# Redesigning a minibinder against a DUF3168 domain-containing protein

Our target was a DUF3168 domain-containing protein from Sphingomonadaceae.

Target sequence: MSGVLIAGELLTGFEPLTTLVPVDQIKAWVLPQGTPLPSLVATRISRTKVQFLAAESVWLITERVQLTARAGSGLARDAILRAAERACADRTGTIAGFDQVAVLFAGAGPDFMNDAADIFMGSIDLRISFNEPA

Starting binder: SIFKDNSFGGGYSEEDVEMAEMAEEVQDAIDDPDNSPEMKAKKLRLFEEFKKKFGDNEGAAILLKHLEEYLKSQ

Predicted complex (target, then binder):
């Protein structure tokens, strides 16, 4: 769960975001029943390992983490996603106990609605890299 | 697990935890670089088991959308 944990620490530690989305409404993978709007969900949607041939004791892990915002309006959704990007993009260092972390903004998904068309949703993708001992 | 962390762990019922852990298991299989027919079948089986159990749970909707889009691309 390394990339989701890294995103979680950055998101929950960024006051401009947590002012918009209370910390207990920022979730991983799934939404508990009864989670109110607005909410933000982090999901790992891919992972790759690259063996560093010159130093076989270390793996470079690259994960793509999608952050999905849910809000009562398109303006609120957009504000949440901008704050989430500010929380995470271009962050480096030791984060959530992981070494050599680098977080990059990796694009945005299309906006969409729930089936009842009363929840405005959208997403951004992060590319999160870090080192893992072999 | 992240489900015990106050930042991410609050408000999860036992069912929500099971749903999230099973979702992670599906994604772990998807992330496996093995392209053998056996691994492709495992990815599909794990997805179908998840969808059968949680397909009507609104909390899984975002994840299911991602997983279905991935499987269609393969």

Every structure and outcome here is a computer's prediction, and none was measured in a laboratory.

## Round 1: F3Y + H66N

We began with the binder's loop residue Phe3, which lay against target Trp29, and its His66, in helix 3, which touched target Ile45. With F3Y + H66N, the modelled interaction got stronger, and this became the parent sequence.

Tyr3 stayed on Trp29, while Asn66 hydrogen-bonded to the target's Gln66. Binder Phe8 and Glu24 also gained hydrogen bonds, to target Lys27 and Trp29 respectively. A short amide may suit position 66, though we could not divide the credit.

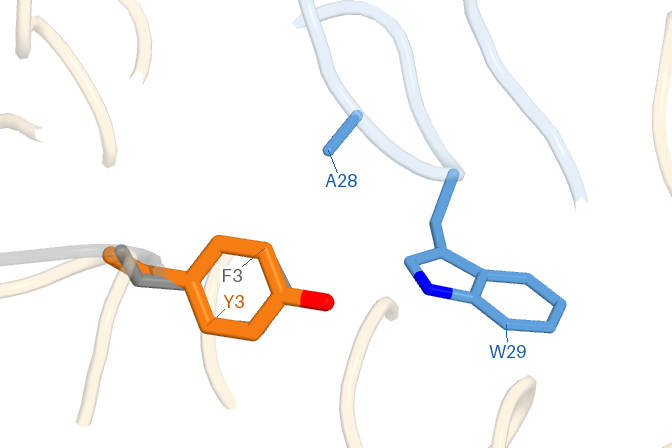
F3Y beside target Ala28 and Trp29, with the old side chain gray, the new one orange and target residues blue. Dashes in these pictures mark polar contacts in a single prediction; the text goes by what most predictions agree on, which may be fewer bonds.

## Round 2: N57R + N66K

Next came binder Asn57, a loop residue that grazed target Gln33, and Asn66, with its bond to target Gln66. The pair weakened the modelled interaction.

Arg57 remained peripheral, and Lys66 bonded to target Gln66 and Thr68. But binder Ala20 lost target Val30, and Glu24 lost its bond to Trp29, perhaps outweighing the gains.

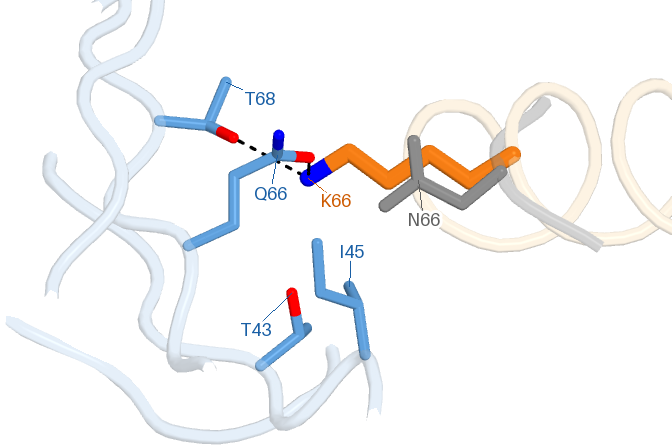
N66K with target Thr43, Ile45, Gln66 and Thr68.

## Round 3: E24K + Q27D

In the binder's helix 1, Glu24 bonded to target Trp29, while Gln27 touched Trp29, Arg44 and Ile45 and bonded to the Ile45 backbone. After these substitutions, the modelled interaction was far weaker.

No reliable binding arrangement emerged. Lysine may have been repelled by Arg44, or aspartate may have been too short to replace glutamine.

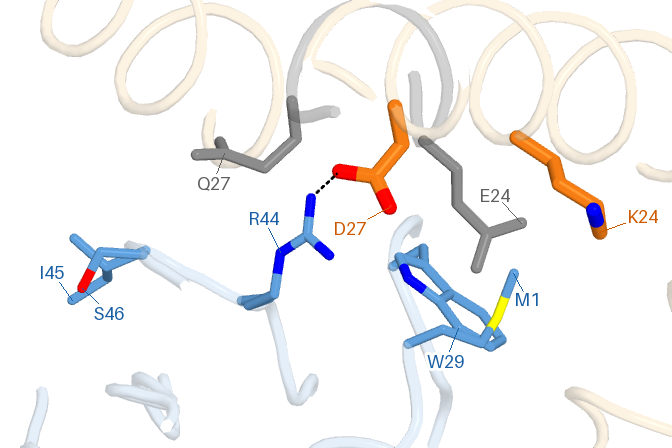
E24K + Q27D with target Met1, Trp29, Arg44 and Ile45.

## Round 4: G59L

Binder Gly59, in helix 3, shared a backbone hydrogen bond with target Leu31. What did leucine do there? It made the modelled interaction much weaker.

Leu59 touched target Val30, Leu31 and Val41, but the backbone bond vanished. The two chains probably needed glycine to come that close.

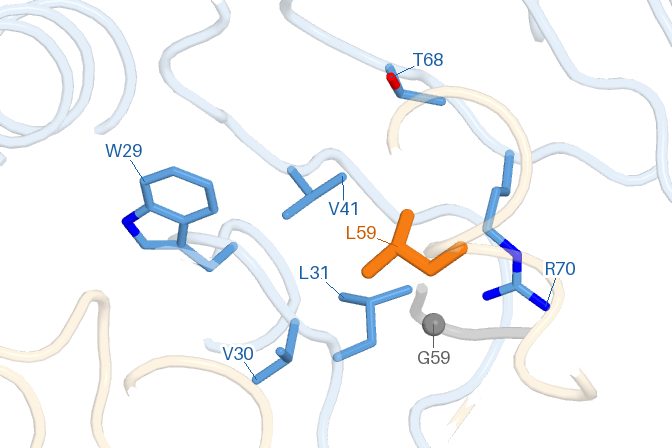
G59L with target Val30, Leu31 and Val41, the old binder overlaid on the new pose.

## Round 5: F8E + G10A

In the binder's opening loop, Phe8 nestled among target Val4, Gly8, Ile26, Lys27 and Ala28, and the backbones of Phe8 and Gly10 both bonded to Lys27. The modelled interaction weakened sharply with this pair.

The binder adopted a different pose, with Glu8 finding no lasting partner and Ala10 meeting target Leu5 and Glu9. Swapping a nonpolar ring for a charge was a plausible cause, though Ala10 may have contributed.

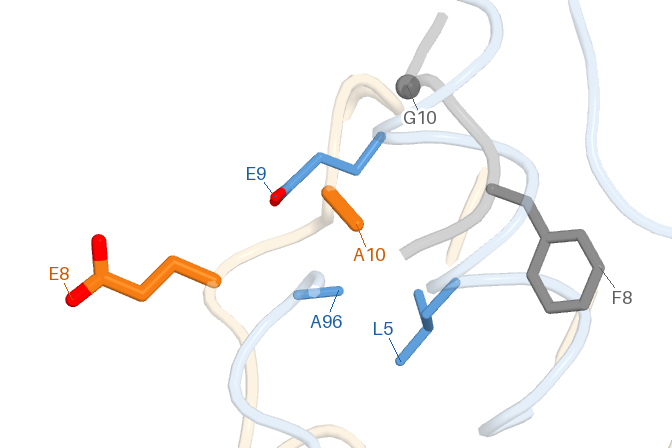
F8E + G10A with target Leu5, Glu9 and Ala96, the old binder overlaid on the new pose.

## Round 6: G9S + A23M

Binder Gly9, in that same loop, only brushed target Val23, Asp24 and Lys27, and Ala23, in helix 1, brushed Trp29. Enlarging both left a far weaker modelled interaction.

The binder could not be placed with confidence. The loop may have needed glycine's flexibility, or methionine may have crowded Trp29.

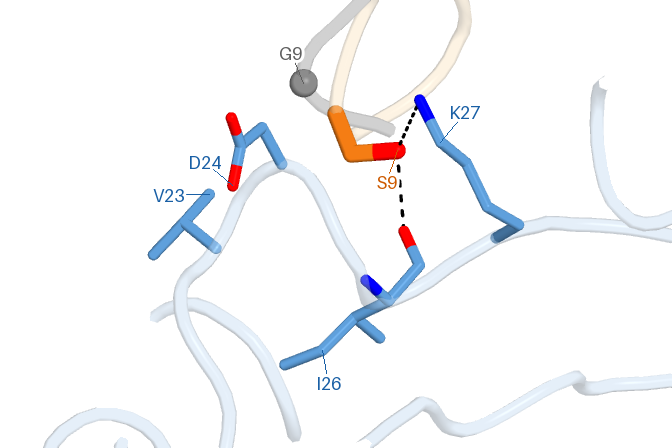
G9S with target Val23, Asp24, Ile26 and Lys27.

## Round 7: A23S

Here binder Ala23, at the edge of target Trp29, changed alone. Serine greatly weakened the modelled interaction.

Ser23 held no consistent contact, and binder Phe8 lost its bond to target Lys27. Serine is more polar and less helix-friendly than alanine, but the contacts did not explain so large an effect.

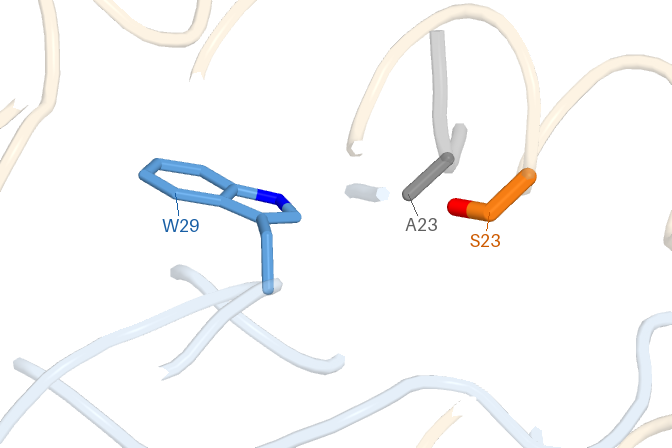
A23S beside target Trp29.

## Round 8: F8D

We returned to binder Phe8, in its niche by target Val4 and Ile26, this time with aspartate. The modelled interaction became much weaker.

In a different pose, Asp8 touched target Ala96 and sat near the like charge of Glu9. This suggested that the ring anchored the loop.

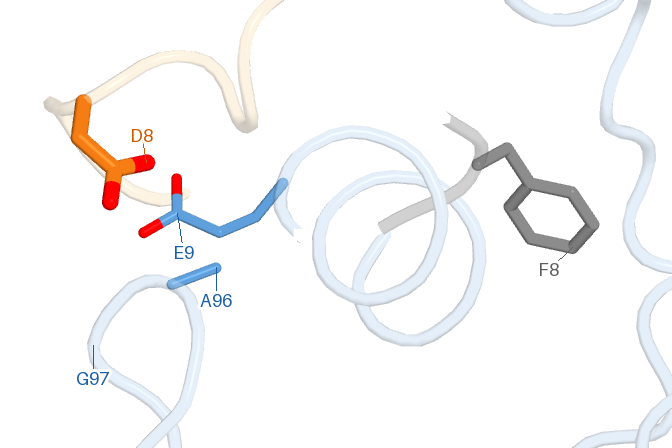
F8D with target Glu9, Ala96 and Gly97, the old binder overlaid on the new pose.

## Round 9: A20V + N66Q

Binder Ala20, in helix 1, rested on target Val30, and Asn66 bonded to target Gln66. Making each a little larger gave a weaker modelled interaction.

Val20 touched target Trp29 instead, and the new glutamine bonded to target Thr43 and the Arg44 backbone. Binder Phe8 lost its bond to Lys27, so either larger side chain may have disturbed the fit.

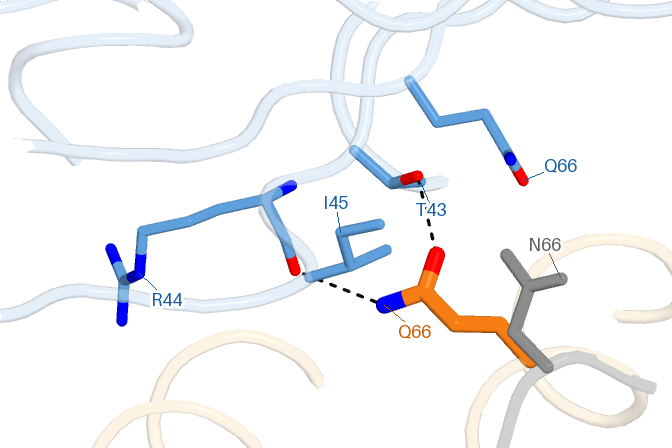
N66Q with target Thr43, Arg44, Ile45 and Gln66.

## Round 10: Y12L

The binder's loop residue Tyr12 lay against target Lys27 and Pro32 and bonded to the Ala28 backbone. With leucine, the modelled interaction lost a great deal of strength.

Leu12 kept the packing but had no hydroxyl to bond with. That bond likely mattered, since nonpolar contact alone did not suffice.

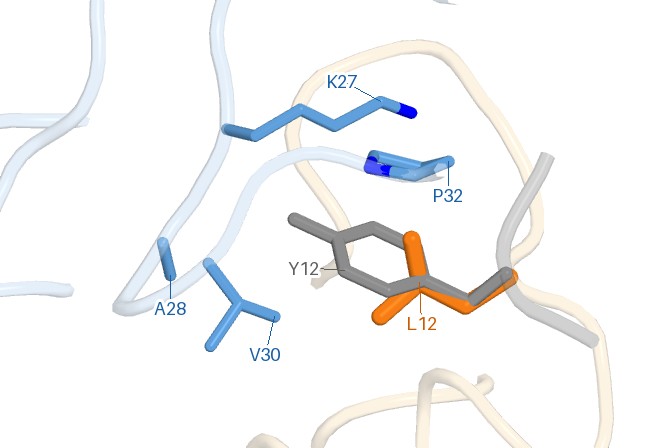
Y12L with target Lys27, Ala28, Val30 and Pro32.

## Round 11: E24Q + L63G

Two binder residues touching target Trp29 changed together: Glu24, which also bonded to it, and Leu63, in helix 3. The result was a much weaker modelled interaction.

Gln24 touched target Met1 and Trp29 without that bond, and Gly63 hardly reached Trp29. Glycine probably uncovered the ring and may have loosened the helix, though losing the acid could also have hurt.

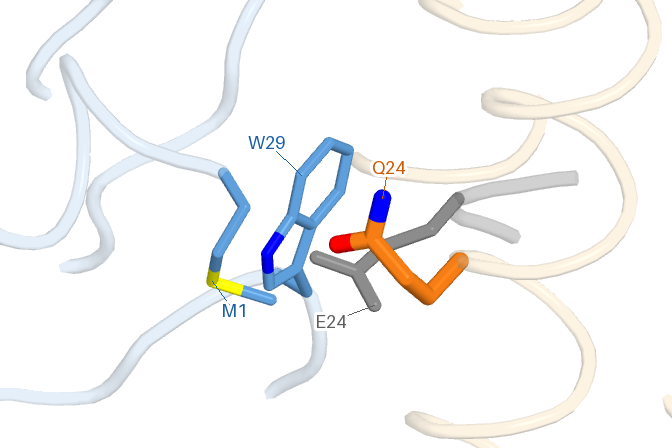
E24Q with target Met1 and Trp29.

## Round 12: E24F

Now binder Glu24, bonded to target Trp29, became phenylalanine alone. The modelled interaction weakened severely.

Phe24 touched Trp29 but could not keep the bond, and binder Asp28 lost its salt bridge to target Arg47. The position apparently called for polar chemistry, even beside an aromatic ring.

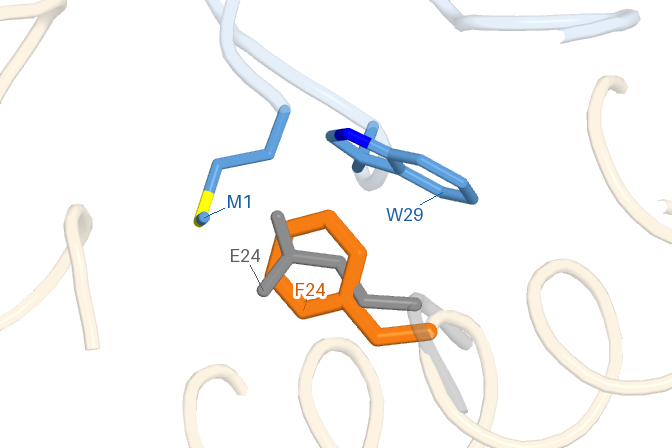
E24F with target Met1 and Trp29.

## Round 13: L63V

Binder Leu63, resting on target Trp29, was shortened to valine. The modelled interaction grew stronger, and L63V joined F3Y + H66N in the parent sequence.

Val63 still touched Trp29. Binder Glu24 traded its bond to that ring for one to the target's Met1 backbone and a salt bridge with Arg44. A smaller nonpolar side chain may have let the helices settle closer.

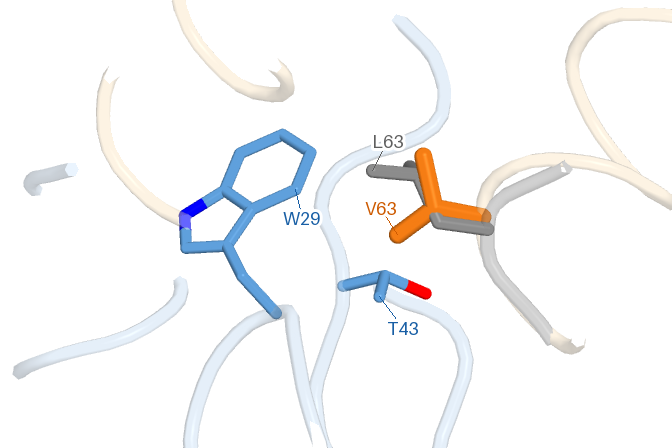
L63V with target Trp29 and Thr43.

## Round 14: F8Y

This substitution added just a hydroxyl to binder Phe8, still seated by target Val4, Gly8 and Ile26. The modelled interaction came out far weaker.

The pose shifted, Tyr8 had no stable contact, and binder Gly10 lost its bond to target Lys27. As with the acids, the niche seemed to reject a polar group.

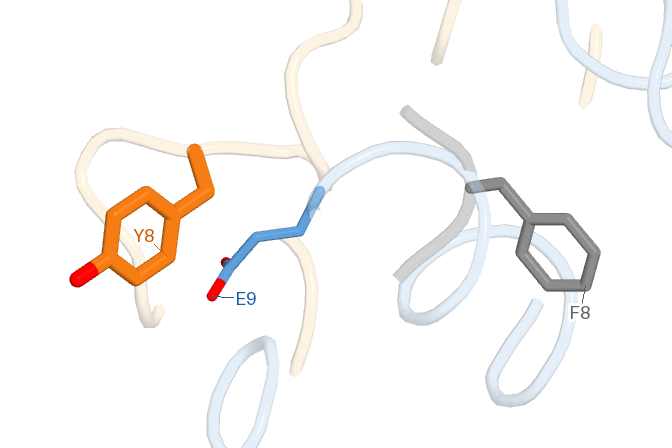
F8Y with target Glu9, the old binder overlaid on the new pose.

## Round 15: G10M + N66D

Binder Gly10 bonded through its backbone to target Lys27, and Asn66 bonded to target Gln66. Changing both made the modelled interaction weaker.

Met10 preserved the backbone bond, whereas Asp66 merely skimmed target Thr43, Ile45 and Gln66. Aspartate lacks asparagine's hydrogen-bond donor, a likely cost, although methionine was not tested separately.

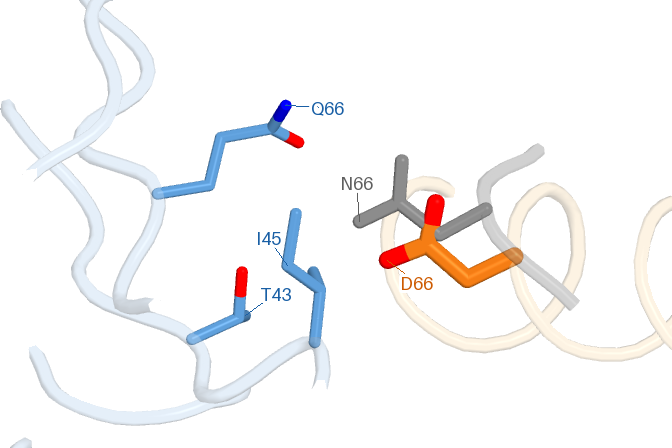
N66D with target Thr43, Ile45 and Gln66.

## Round 16: Y3R

By now, binder Tyr3 leaned on target Met1. Arginine left the modelled interaction essentially unchanged, and the parent sequence kept tyrosine.

Arg3 found no regular partner, while binder Ile2 moved from target Leu5 to Ala28. Position 3 seemed to contribute little.

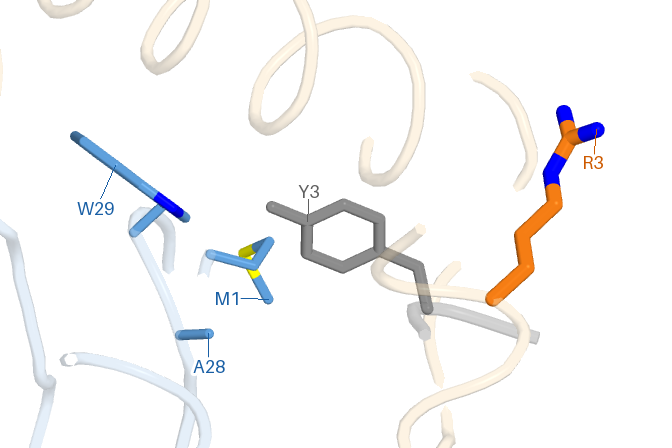
Y3R with target Met1, Ala28 and Trp29.

## Round 17: Y12T + D16L

Binder Tyr12 touched target Lys27, Val30 and Pro32 and bonded to Ala28, while Asp16, in helix 1, touched Pro32. These substitutions produced a far weaker modelled interaction.

Leu16 spread across target Val30, Leu31 and Pro32, but Thr12 lost steady contact. Threonine was presumably too short to stand in for tyrosine, though Leu16's own effect stayed unknown.

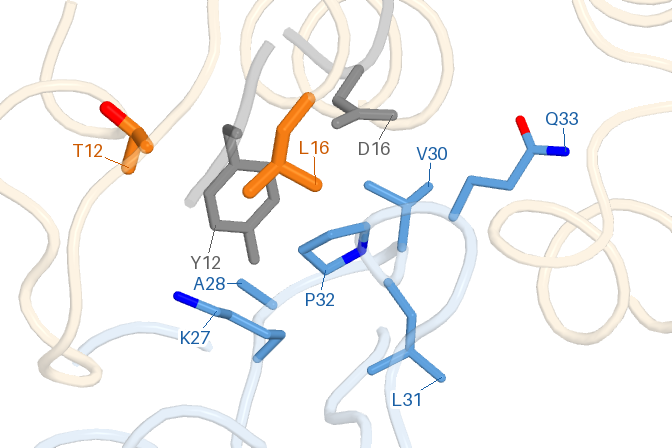
Y12T + D16L with target Lys27, Ala28, Val30, Leu31 and Pro32.

## Round 18: D31W + G59Y

Binder Asp31, in helix 1, formed a salt bridge with target Arg44 and bonded to the Arg47 backbone, while Gly59 bonded to target Leu31. With aromatics at both, the modelled interaction weakened drastically.

No trustworthy pose remained. Tyrosine likely blocked the close approach at 59, and tryptophan removed a charge that complemented the arginines.

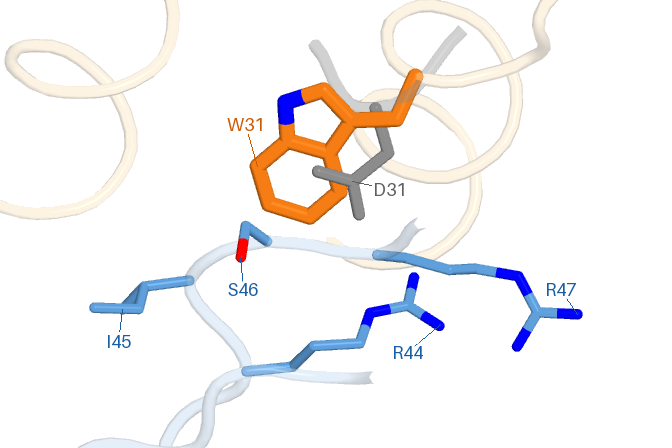
D31W with target Arg44, Ile45, Ser46 and Arg47.

## Round 19: E24Q + I62L

Binder Glu24 engaged target Met1, Trp29 and Arg44, and Ile62, in helix 3, sat on target Val41 and Thr68. This pair reduced the strength of the modelled interaction.

Leu62 kept its partners and reached target Phe112. Gln24 kept its packing but lost the Met1 bond and the Arg44 salt bridge, the likelier explanation, though neither substitution was isolated.

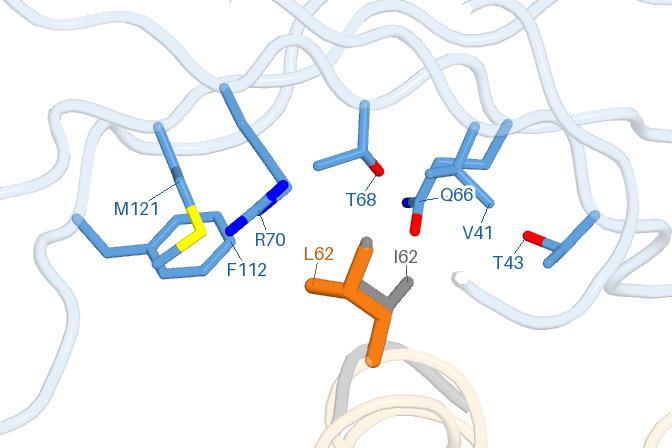
I62L with target Val41, Thr68 and Phe112.

## What the predictions favor

The best design came from round 13 and carried F3Y + H66N + L63V. Its interface was confidently predicted, and its modelled interaction was far stronger than the starting binder's.

Final binder: SIYKDNSFGGGYSEEDVEMAEMAEEVQDAIDDPDNSPEMKAKKLRLFEEFKKKFGDNEGAAIVLKNLEEYLKSQ

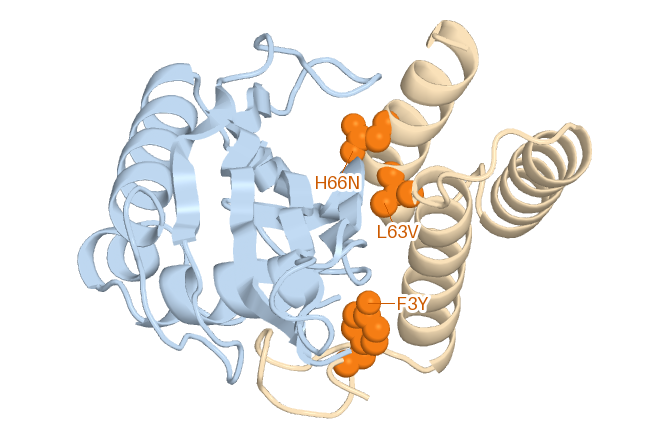
The final complex, with the target pale blue, the binder pale orange and the side chains that differ from the start as orange spheres.

So what did this target want? In the binder's opening loop, the predictions favored nonpolar Phe8 near target Val4 and Ile26, and Tyr12 reaching the Ala28 backbone. Position 3 was more forgiving.

Along helix 1, they favored small Ala23 beside target Trp29 and an acid at 24. Binder Gln27, Asp28 and Asp31 gripped the target strand from Arg44 to Arg47, although none was tested alone.

In helix 3, they favored Gly59 against the target's Leu31 backbone, compact, nonpolar Val63 on Trp29 and, less certainly, a short amide at 66 facing target Gln66.

The things to avoid were polar groups at binder positions 8 and 23, bulk at 59, and new packing that cost the hydrogen bonds at 12 or 24.